# Nanobody mutations against a DUF3298 domain-containing protein

Target, a DUF3298 domain-containing protein: MSEKVYDVDLPSPKFGMFDPVFYDGMRTEIANNNFYYAYDESGVMCPWYYIPIFMDGFISIQLVPETDLKGVSND

Starting nanobody: DVQLVESGGGLVQAGGSLRLSCAASGFTFSPYIMYWGRQAPGKGREWVSGIMWGGFSSAYASSVKGRFTISRDNAKNTLYLQMNNLKPEDTALYYCARADPTGRTPAYWGQGTQVTVSS

Folding the sequences together gives this model.
């Protein structure tokens, strides 16, 4: 399905590839430059990023909204 | 040519410490997730630890958590493993590995450095 045209300016992404971030208190880093615009659960239009989560010997890649991410203050 | 060269192994008594190094060359180091793995005699290769691109996030196998610390110095193209409170069951050939481009699995392994822990 094609991306919709929205009535408002799309917010600029806060994060770039390999930036350190916290997701739900967990340390992680942005996986790549690909991101998508979509509404989060609260109806906020924002970028969504791929983040890796370490598992026992494996990595799980998750797609999460920017609104669930916190940056590192001294990056 | 991708090269991963491990060093710092040796013979050490139980309770001792060693610091392993992995010198990387032939590729740009910083955009790769890096791993340590090990293979004990008669066993399959075991994942030990991993570290993300900037070193902000890392993880450990349960058998080594709290005793081993993974780190990287992207300016020196070097991966490290600090091993403290070593036990005889830590005896193994230790390998450094570079992840595949997606970051999910180890894709290139070094030749290994032997760690032998005596009681």
């Amino acid at each position: 399905m094609s991306e919709k045209v929205y009535d408002v300016d799309l917010p600029s992404p806060k994060f770039g590839m390999f930036d350190p971030v916290f997701y739900d208190g967990m340390r992680t880093e942005i996986a790549n430059n690909n991101f998508y615009y979509a509404y989060d659960e609260s109806g906020v239009m924002c970028p969504w990023y791929y983040i890796p989560i370490f598992m026992d010997g494996f990595i799980s890649i998750q797609l999460v909204p920017e609104t669930d991410l916190k940056g590192v203050s001294n990056d | 040519d991708v090269q991963l060269v491990e060093s710092g192994g040796g013979l050490v008594q139980a309770g001792g410490s060693l610091r392993l190094s992995c010198a990387a060359s032939g590729f740009t180091f910083s955009p790769y997730i890096m791993y340590w793995g090990r293979q004990a005699p008669g066993k399959g290769r075991e994942w030990v630890s991993g570290i993300m691109w900037g070193g902000f996030s890392s993880a450990y196998a349960s058998s080594v958590k709290g005793r081993f610390t993974i780190s990287r110095d992207n300016a020196k193209n070097t991966l490290y493993l600090q091993m403290n409170n070593l036990k005889p069951e830590d005896t193994a050939l230790y390998y450094c590995a570079r992840a595949d481009p997606t970051g999910r699995t180890p894709a290139y392994w070094g030749q290994g450095t032997q760690v032998t822990v005596s009681s």

The target site consisted mostly of strand residues: F18, P20 to F22, R27 to I30, P52 to F54, F58, I59 and I61. Loops supplied A31, D56, G57 and V72. Numbering is sequential along each chain and follows no antibody scheme.

All structures and effects on binding were computational predictions; none was measured. Each round mutated the best design so far, and only improvements were carried forward.

## Round 1: F56W

F56W, in CDR2, likely left complex formation about as favorable as in the starting design. It exchanged one aromatic side chain for a larger one, but neither design had a reliable pose from which to read contacts.

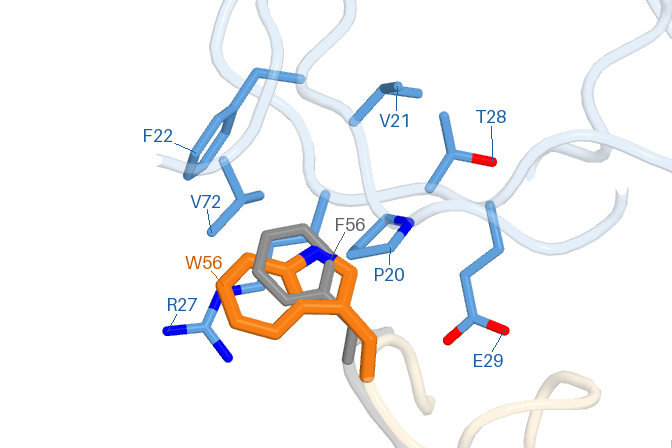
F56W near target F22, R27 and E29, with the old side chain gray, the new one orange and target residues blue. Here and below, any dashes link polar atoms that lie close in one sampled model; some don't hold up in repeat predictions, and the text doesn't count them.

## Round 2: G50E

The interface after G50E was plausibly less stable. The mutation added bulk and negative charge to CDR2, although the poses were too uncertain to show whether either mattered.

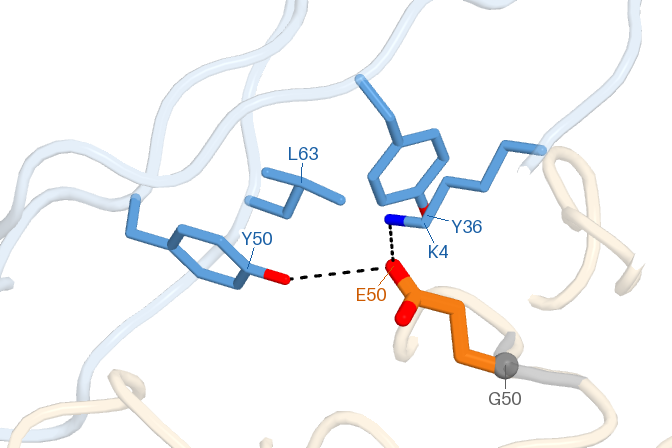
G50E with target K4, Y36, Y50 and L63, the old binder laid onto the new pose.

## Round 3: M52V

Modeling suggested that M52V loosened binding relative to the start. A long, flexible CDR2 side chain became short and branched, with no dependable contacts to explain the decline.

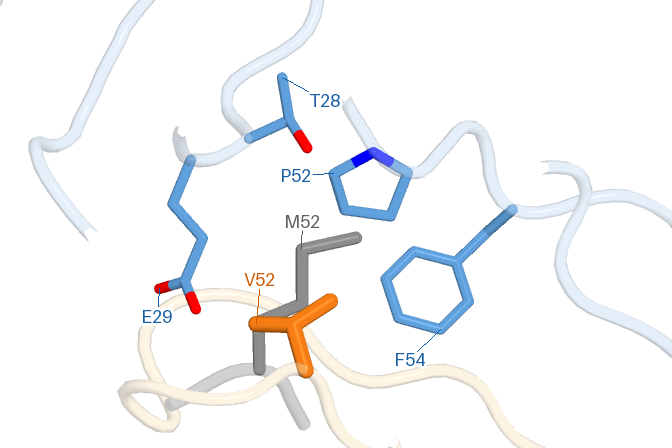
M52V beside target T28, E29, P52 and F54.

## Round 4: F56N

With F56N, the nanobody was predicted to bind less strongly. Its placement remained uncertain, but the contrast with tryptophan hinted that binder position 56 preferred an aromatic ring to a small amide.

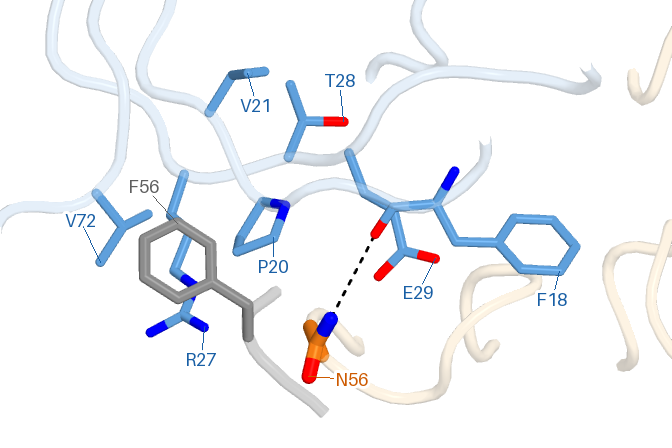
F56N near target P20, R27, E29 and V72.

## Round 5: W53N

W53N likely disfavored complex formation. It removed a broad aromatic surface from CDR2, though neither model was firm enough to identify a lost interaction.

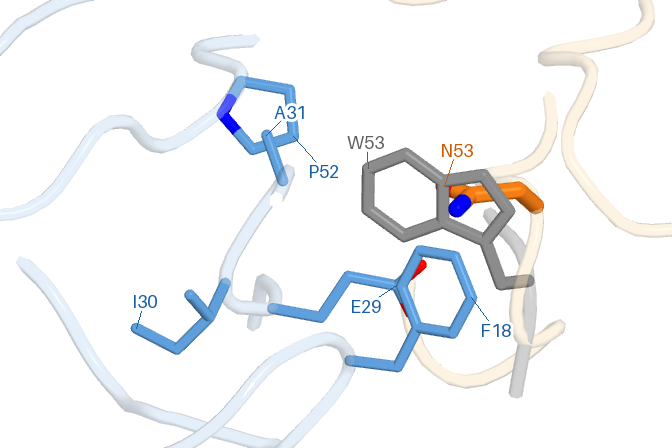
W53N with target F18, E29, A31 and P52.

## Round 6: S57I

S57I plausibly made the interface less stable. A small hydroxyl-bearing CDR2 residue gave way to a branched hydrocarbon, and the unsettled poses left the cause open.

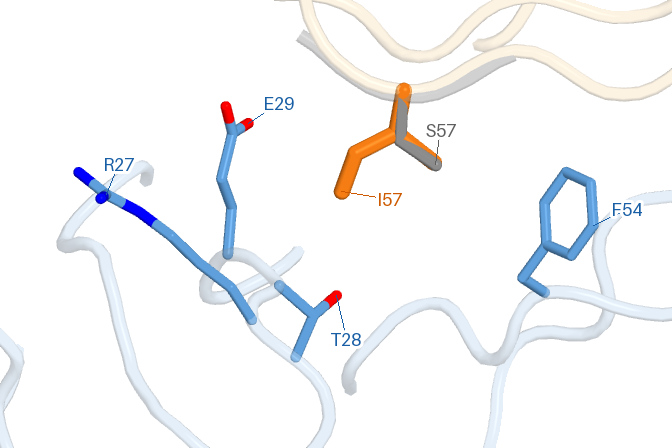
S57I near target R27, T28 and E29, the old binder laid onto the new pose.

## Round 7: M52Q

The models suggested that M52Q weakened binding. Glutamine kept roughly methionine's reach while adding polarity, but there were again no trustworthy contacts to compare. The start remained the best design so far.

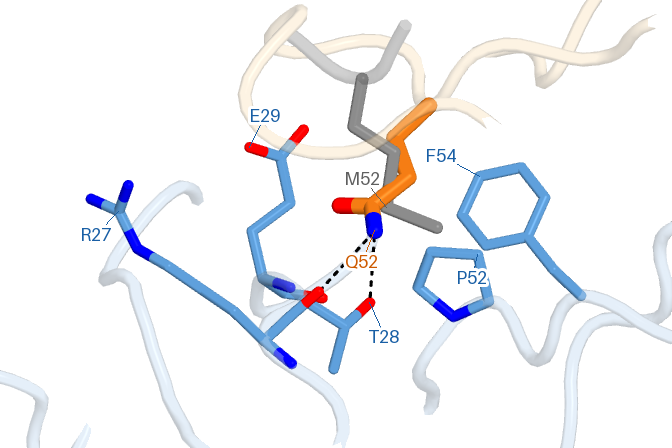
M52Q among target T28, E29, P52 and F54.

## Round 8: P31I

With P31I, in CDR1, the nanobody was predicted to bind far more strongly. The proline design had no convincing placement, whereas the mutant took a defined pose with binder I31 against target F18.

Isoleucine offers a good hydrophobic partner for a phenyl ring, and removing proline also frees the backbone. Either effect could have contributed. P31I was carried forward.

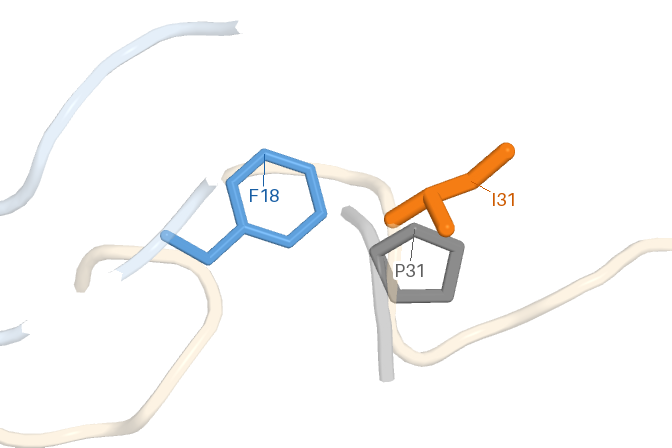
P31I next to target F18.

## Round 9: M52W

M52W likely disfavored complex formation heavily compared with the P31I design. Binder M52 had nestled among target T28, E29, P52 and F54, and with tryptophan the pose became uncertain. Together with the valine and glutamine results, this suggested a space suited to a slender, flexible, nonpolar chain.

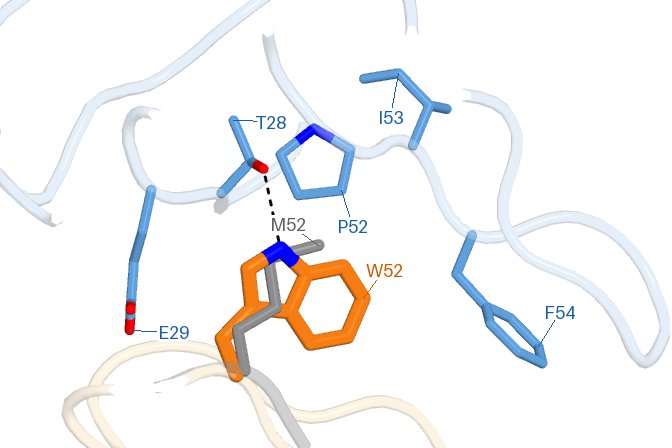
M52W with target T28, E29, P52 and F54.

## Round 10: W53F

After W53F, the interface was plausibly much less stable. Binder W53 had rested against target F18, E29, A31 and P52, with a backbone hydrogen bond to E29. The mutant could not be placed reliably. Aromatic character alone seemed insufficient, perhaps because spanning this patch took the larger indole.

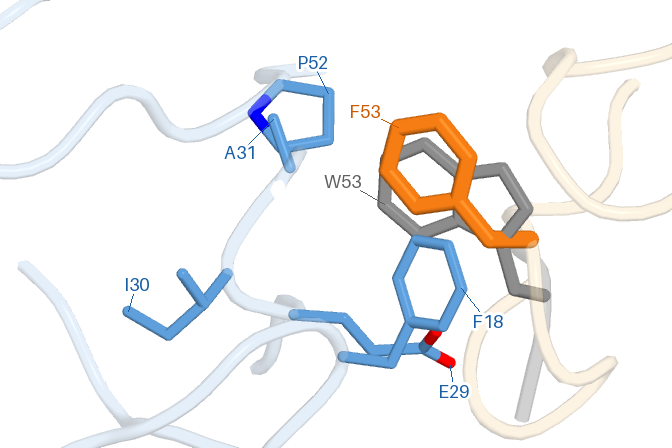
W53F beside target F18, E29, A31 and P52.

## Round 11: F56S

Modeling suggested that F56S loosened binding greatly. Binder F56 had contacted target P20, F22, R27, E29 and V72 while forming backbone hydrogen bonds to R27 and E29. Serine gave no settled pose despite offering the same backbone groups, so the ring's packing may have been needed to hold them in place.

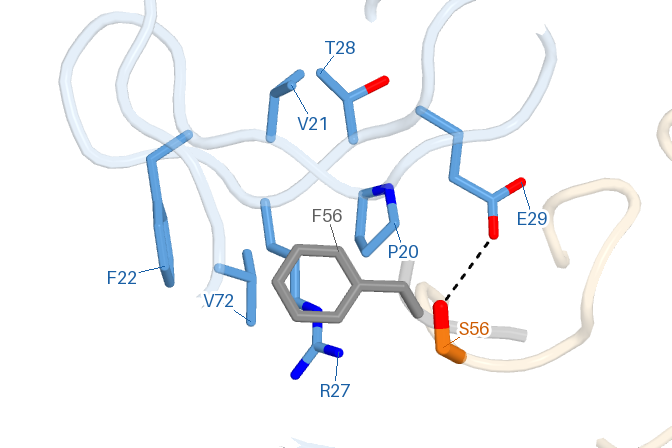
F56S near target P20, F22, R27, E29 and V72.

## Round 12: G54D

With G54D, in CDR2, the nanobody was expected to bind far less strongly. Binder G54 had made a backbone hydrogen bond to target E29, and the mutant lacked a dependable pose. Repulsion between the new carboxylate and that glutamate was one possible cause.

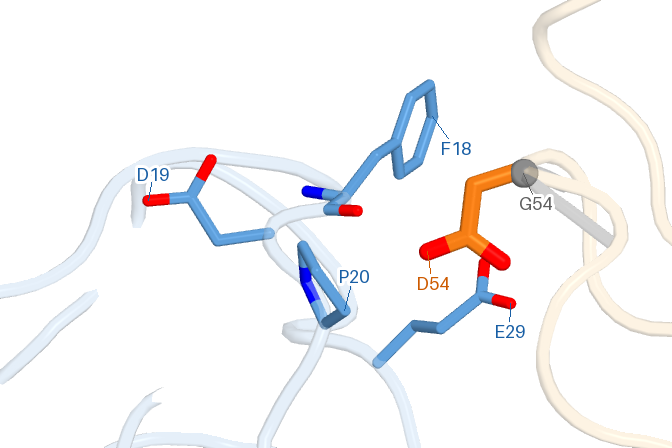
G54D with target F18, D19, P20 and E29, the variant laid onto the earlier design's pose.

## Round 13: G54V

G54V likely favored complex formation. Binder V54 kept the backbone hydrogen bond to target E29 and also packed against that residue, whose side chain has nonpolar carbons beneath its charged tip. This apparently outweighed the loss of the backbone hydrogen bond between binder F56 and target R27. P31I/G54V became the best design so far.

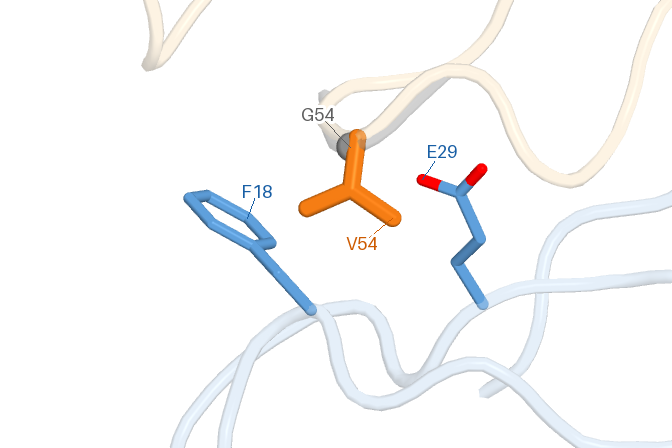
G54V beside target F18 and E29.

## Round 14: V54N

The interface after V54N was plausibly far less stable. Asparagine retained the backbone hydrogen bond to target E29 but traded valine's packing there for a hydrogen bond to the backbone of target F18. Elsewhere, binder I33 met target F54, and binder F56 regained its backbone bond to target R27.

These contacts did not explain so large a drop. The cost of partly burying a polar group was a possibility that also fitted the aspartate result. Valine stayed.

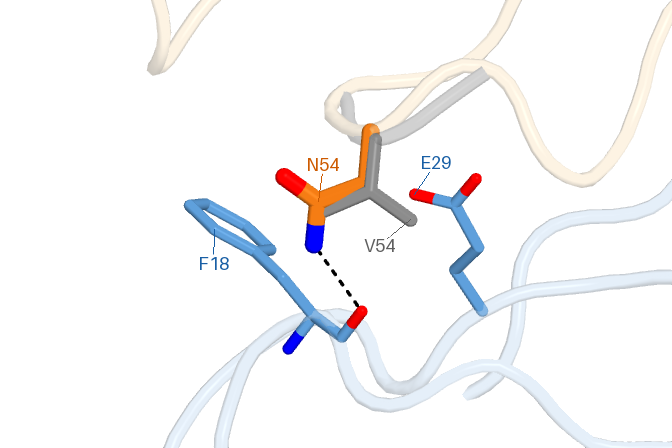
V54N with target F18 and E29.

## Round 15: A99I

The modeled complex suggested that A99I, in CDR3, tightened binding. Alanine had made no consistent target contact, and isoleucine only grazed target I59. However, binder I33 gained packing against target P52 and F54, as did binder Y35 against target F54.

The benefit may therefore have been indirect, with the larger side chain supporting neighboring CDR1 residues. P31I/G54V/A99I became the best design so far.

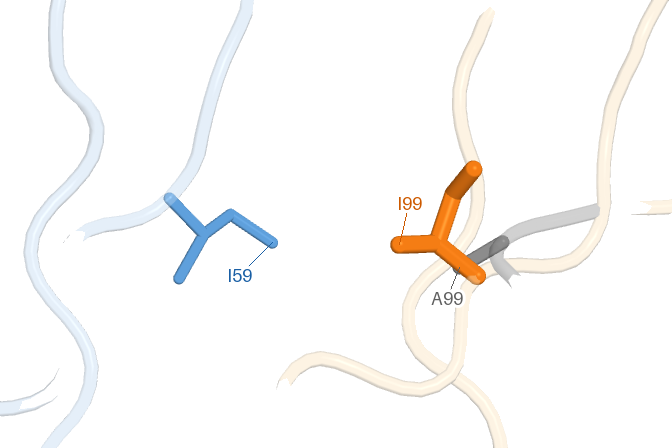
A99I near target I59.

## Round 16: P101Y

With P101Y, in CDR3, the nanobody was predicted to bind about as strongly as before. Proline had lain against target I59 and I61, while tyrosine kept I61 and reached target A31 in place of I59. The exchange appeared roughly even, and proline was retained.

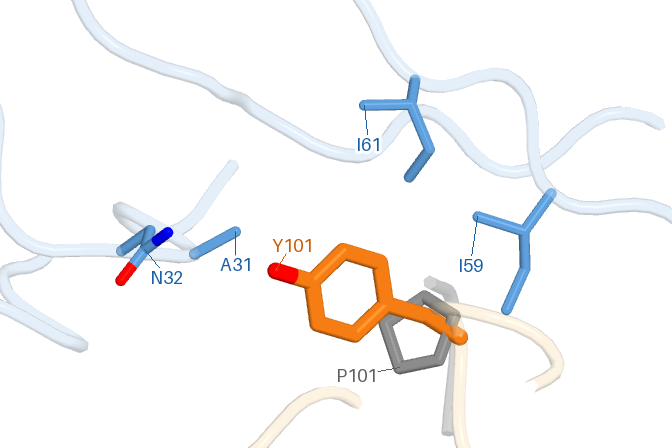
P101Y among target A31, N32, I59 and I61.

## Round 17: F56L

F56L likely made complex formation much less favorable. The phenylalanine had sat among target P20, F22, R27, E29 and V72, whereas leucine left the pose unresolved. Hydrophobicity alone seemed inadequate at a patch where a flat ring could cover more surface.

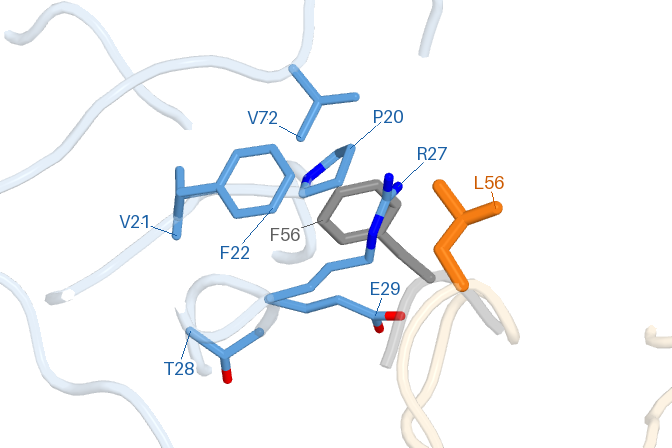
F56L with target P20, F22, R27, E29 and V72.

## Round 18: S57Y

The interface after S57Y was plausibly less stable. Serine's hydrogen bond to the backbone of target R27 gave way to one with the backbone of target F54. Tyrosine kept serine's other contacts and added packing against target E29, I53 and F54.

Meanwhile, binder I33, M52 and P101 lost contact with target P52, T28 and I61, respectively. The ring may have displaced its neighbors, and a preference for a small hydrogen-bonding residue would also fit S57I. Serine stayed.

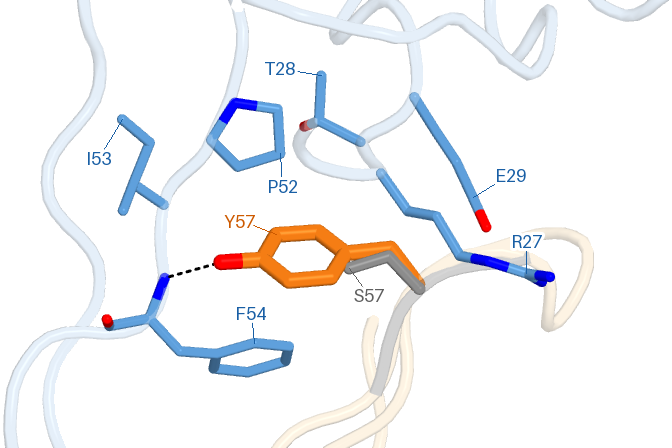
S57Y near target R27, T28, E29, I53 and F54.

## Round 19: F56N

Modeling suggested that F56N, now on the P31I/G54V/A99I background, loosened binding sharply. Phenylalanine's packing around target P20, F22 and V72 and its backbone hydrogen bonding gave way to an indeterminate pose. As with serine and leucine, the missing ring was the probable cause, and the mutation was dropped.

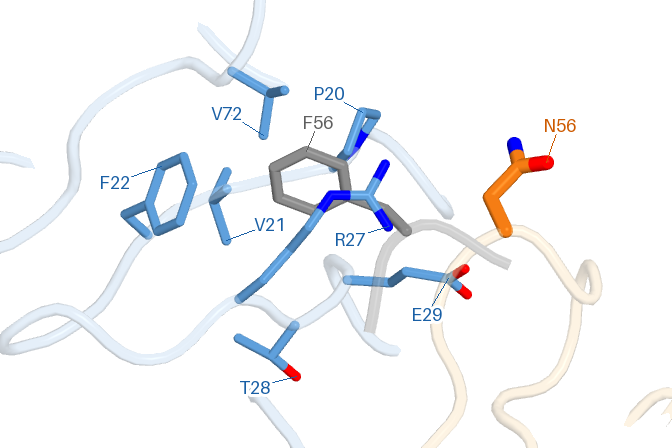
F56N beside target P20, F22, R27, E29 and V72.

## The final design: P31I/G54V/A99I

The best design overall carried P31I/G54V/A99I. It was predicted to bind far better than the start, with a confidently modeled interface.

Final sequence: DVQLVESGGGLVQAGGSLRLSCAASGFTFSIYIMYWGRQAPGKGREWVSGIMWVGFSSAYASSVKGRFTISRDNAKNTLYLQMNNLKPEDTALYYCARIDPTGRTPAYWGQGTQVTVSS

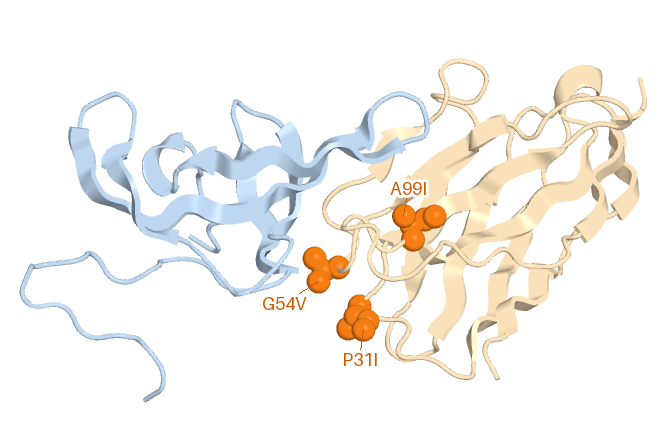
The final complex, with the target pale blue, the binder pale orange and the P31I/G54V/A99I side chains as orange spheres.

## What this target wants from a binder

The predictions favored a CDR2 running along the target strand from R27 to E29, with binder residues 53 to 57 making backbone hydrogen bonds to target E29. The preferred side chains were flexible, nonpolar methionine at 52, tryptophan at 53, compact, hydrophobic valine at 54, an aromatic ring at 56 and small, hydrogen-bonding serine at 57. Tryptophan matched phenylalanine at 56, but was tried only while the pose was uncertain.

Around this core, the models favored hydrophobic packing. Binder I31 met target F18, binder I33, Y35 and A59 gathered around target F54, and binder I99 appeared to help indirectly. Binder P101 covered target I59 and I61, at a position that also tolerated tyrosine. Framework W47 lay against target D56 and G57 but was never varied.

The predictions argued against proline at binder position 31, glutamate at 50, shorter, more polar or bulkier replacements at 52, smaller residues at 53, aspartate or asparagine at 54, nonaromatic residues at 56 and bulk at 57. New contacts alone did not ensure better predicted binding, particularly when existing packing was lost in exchange.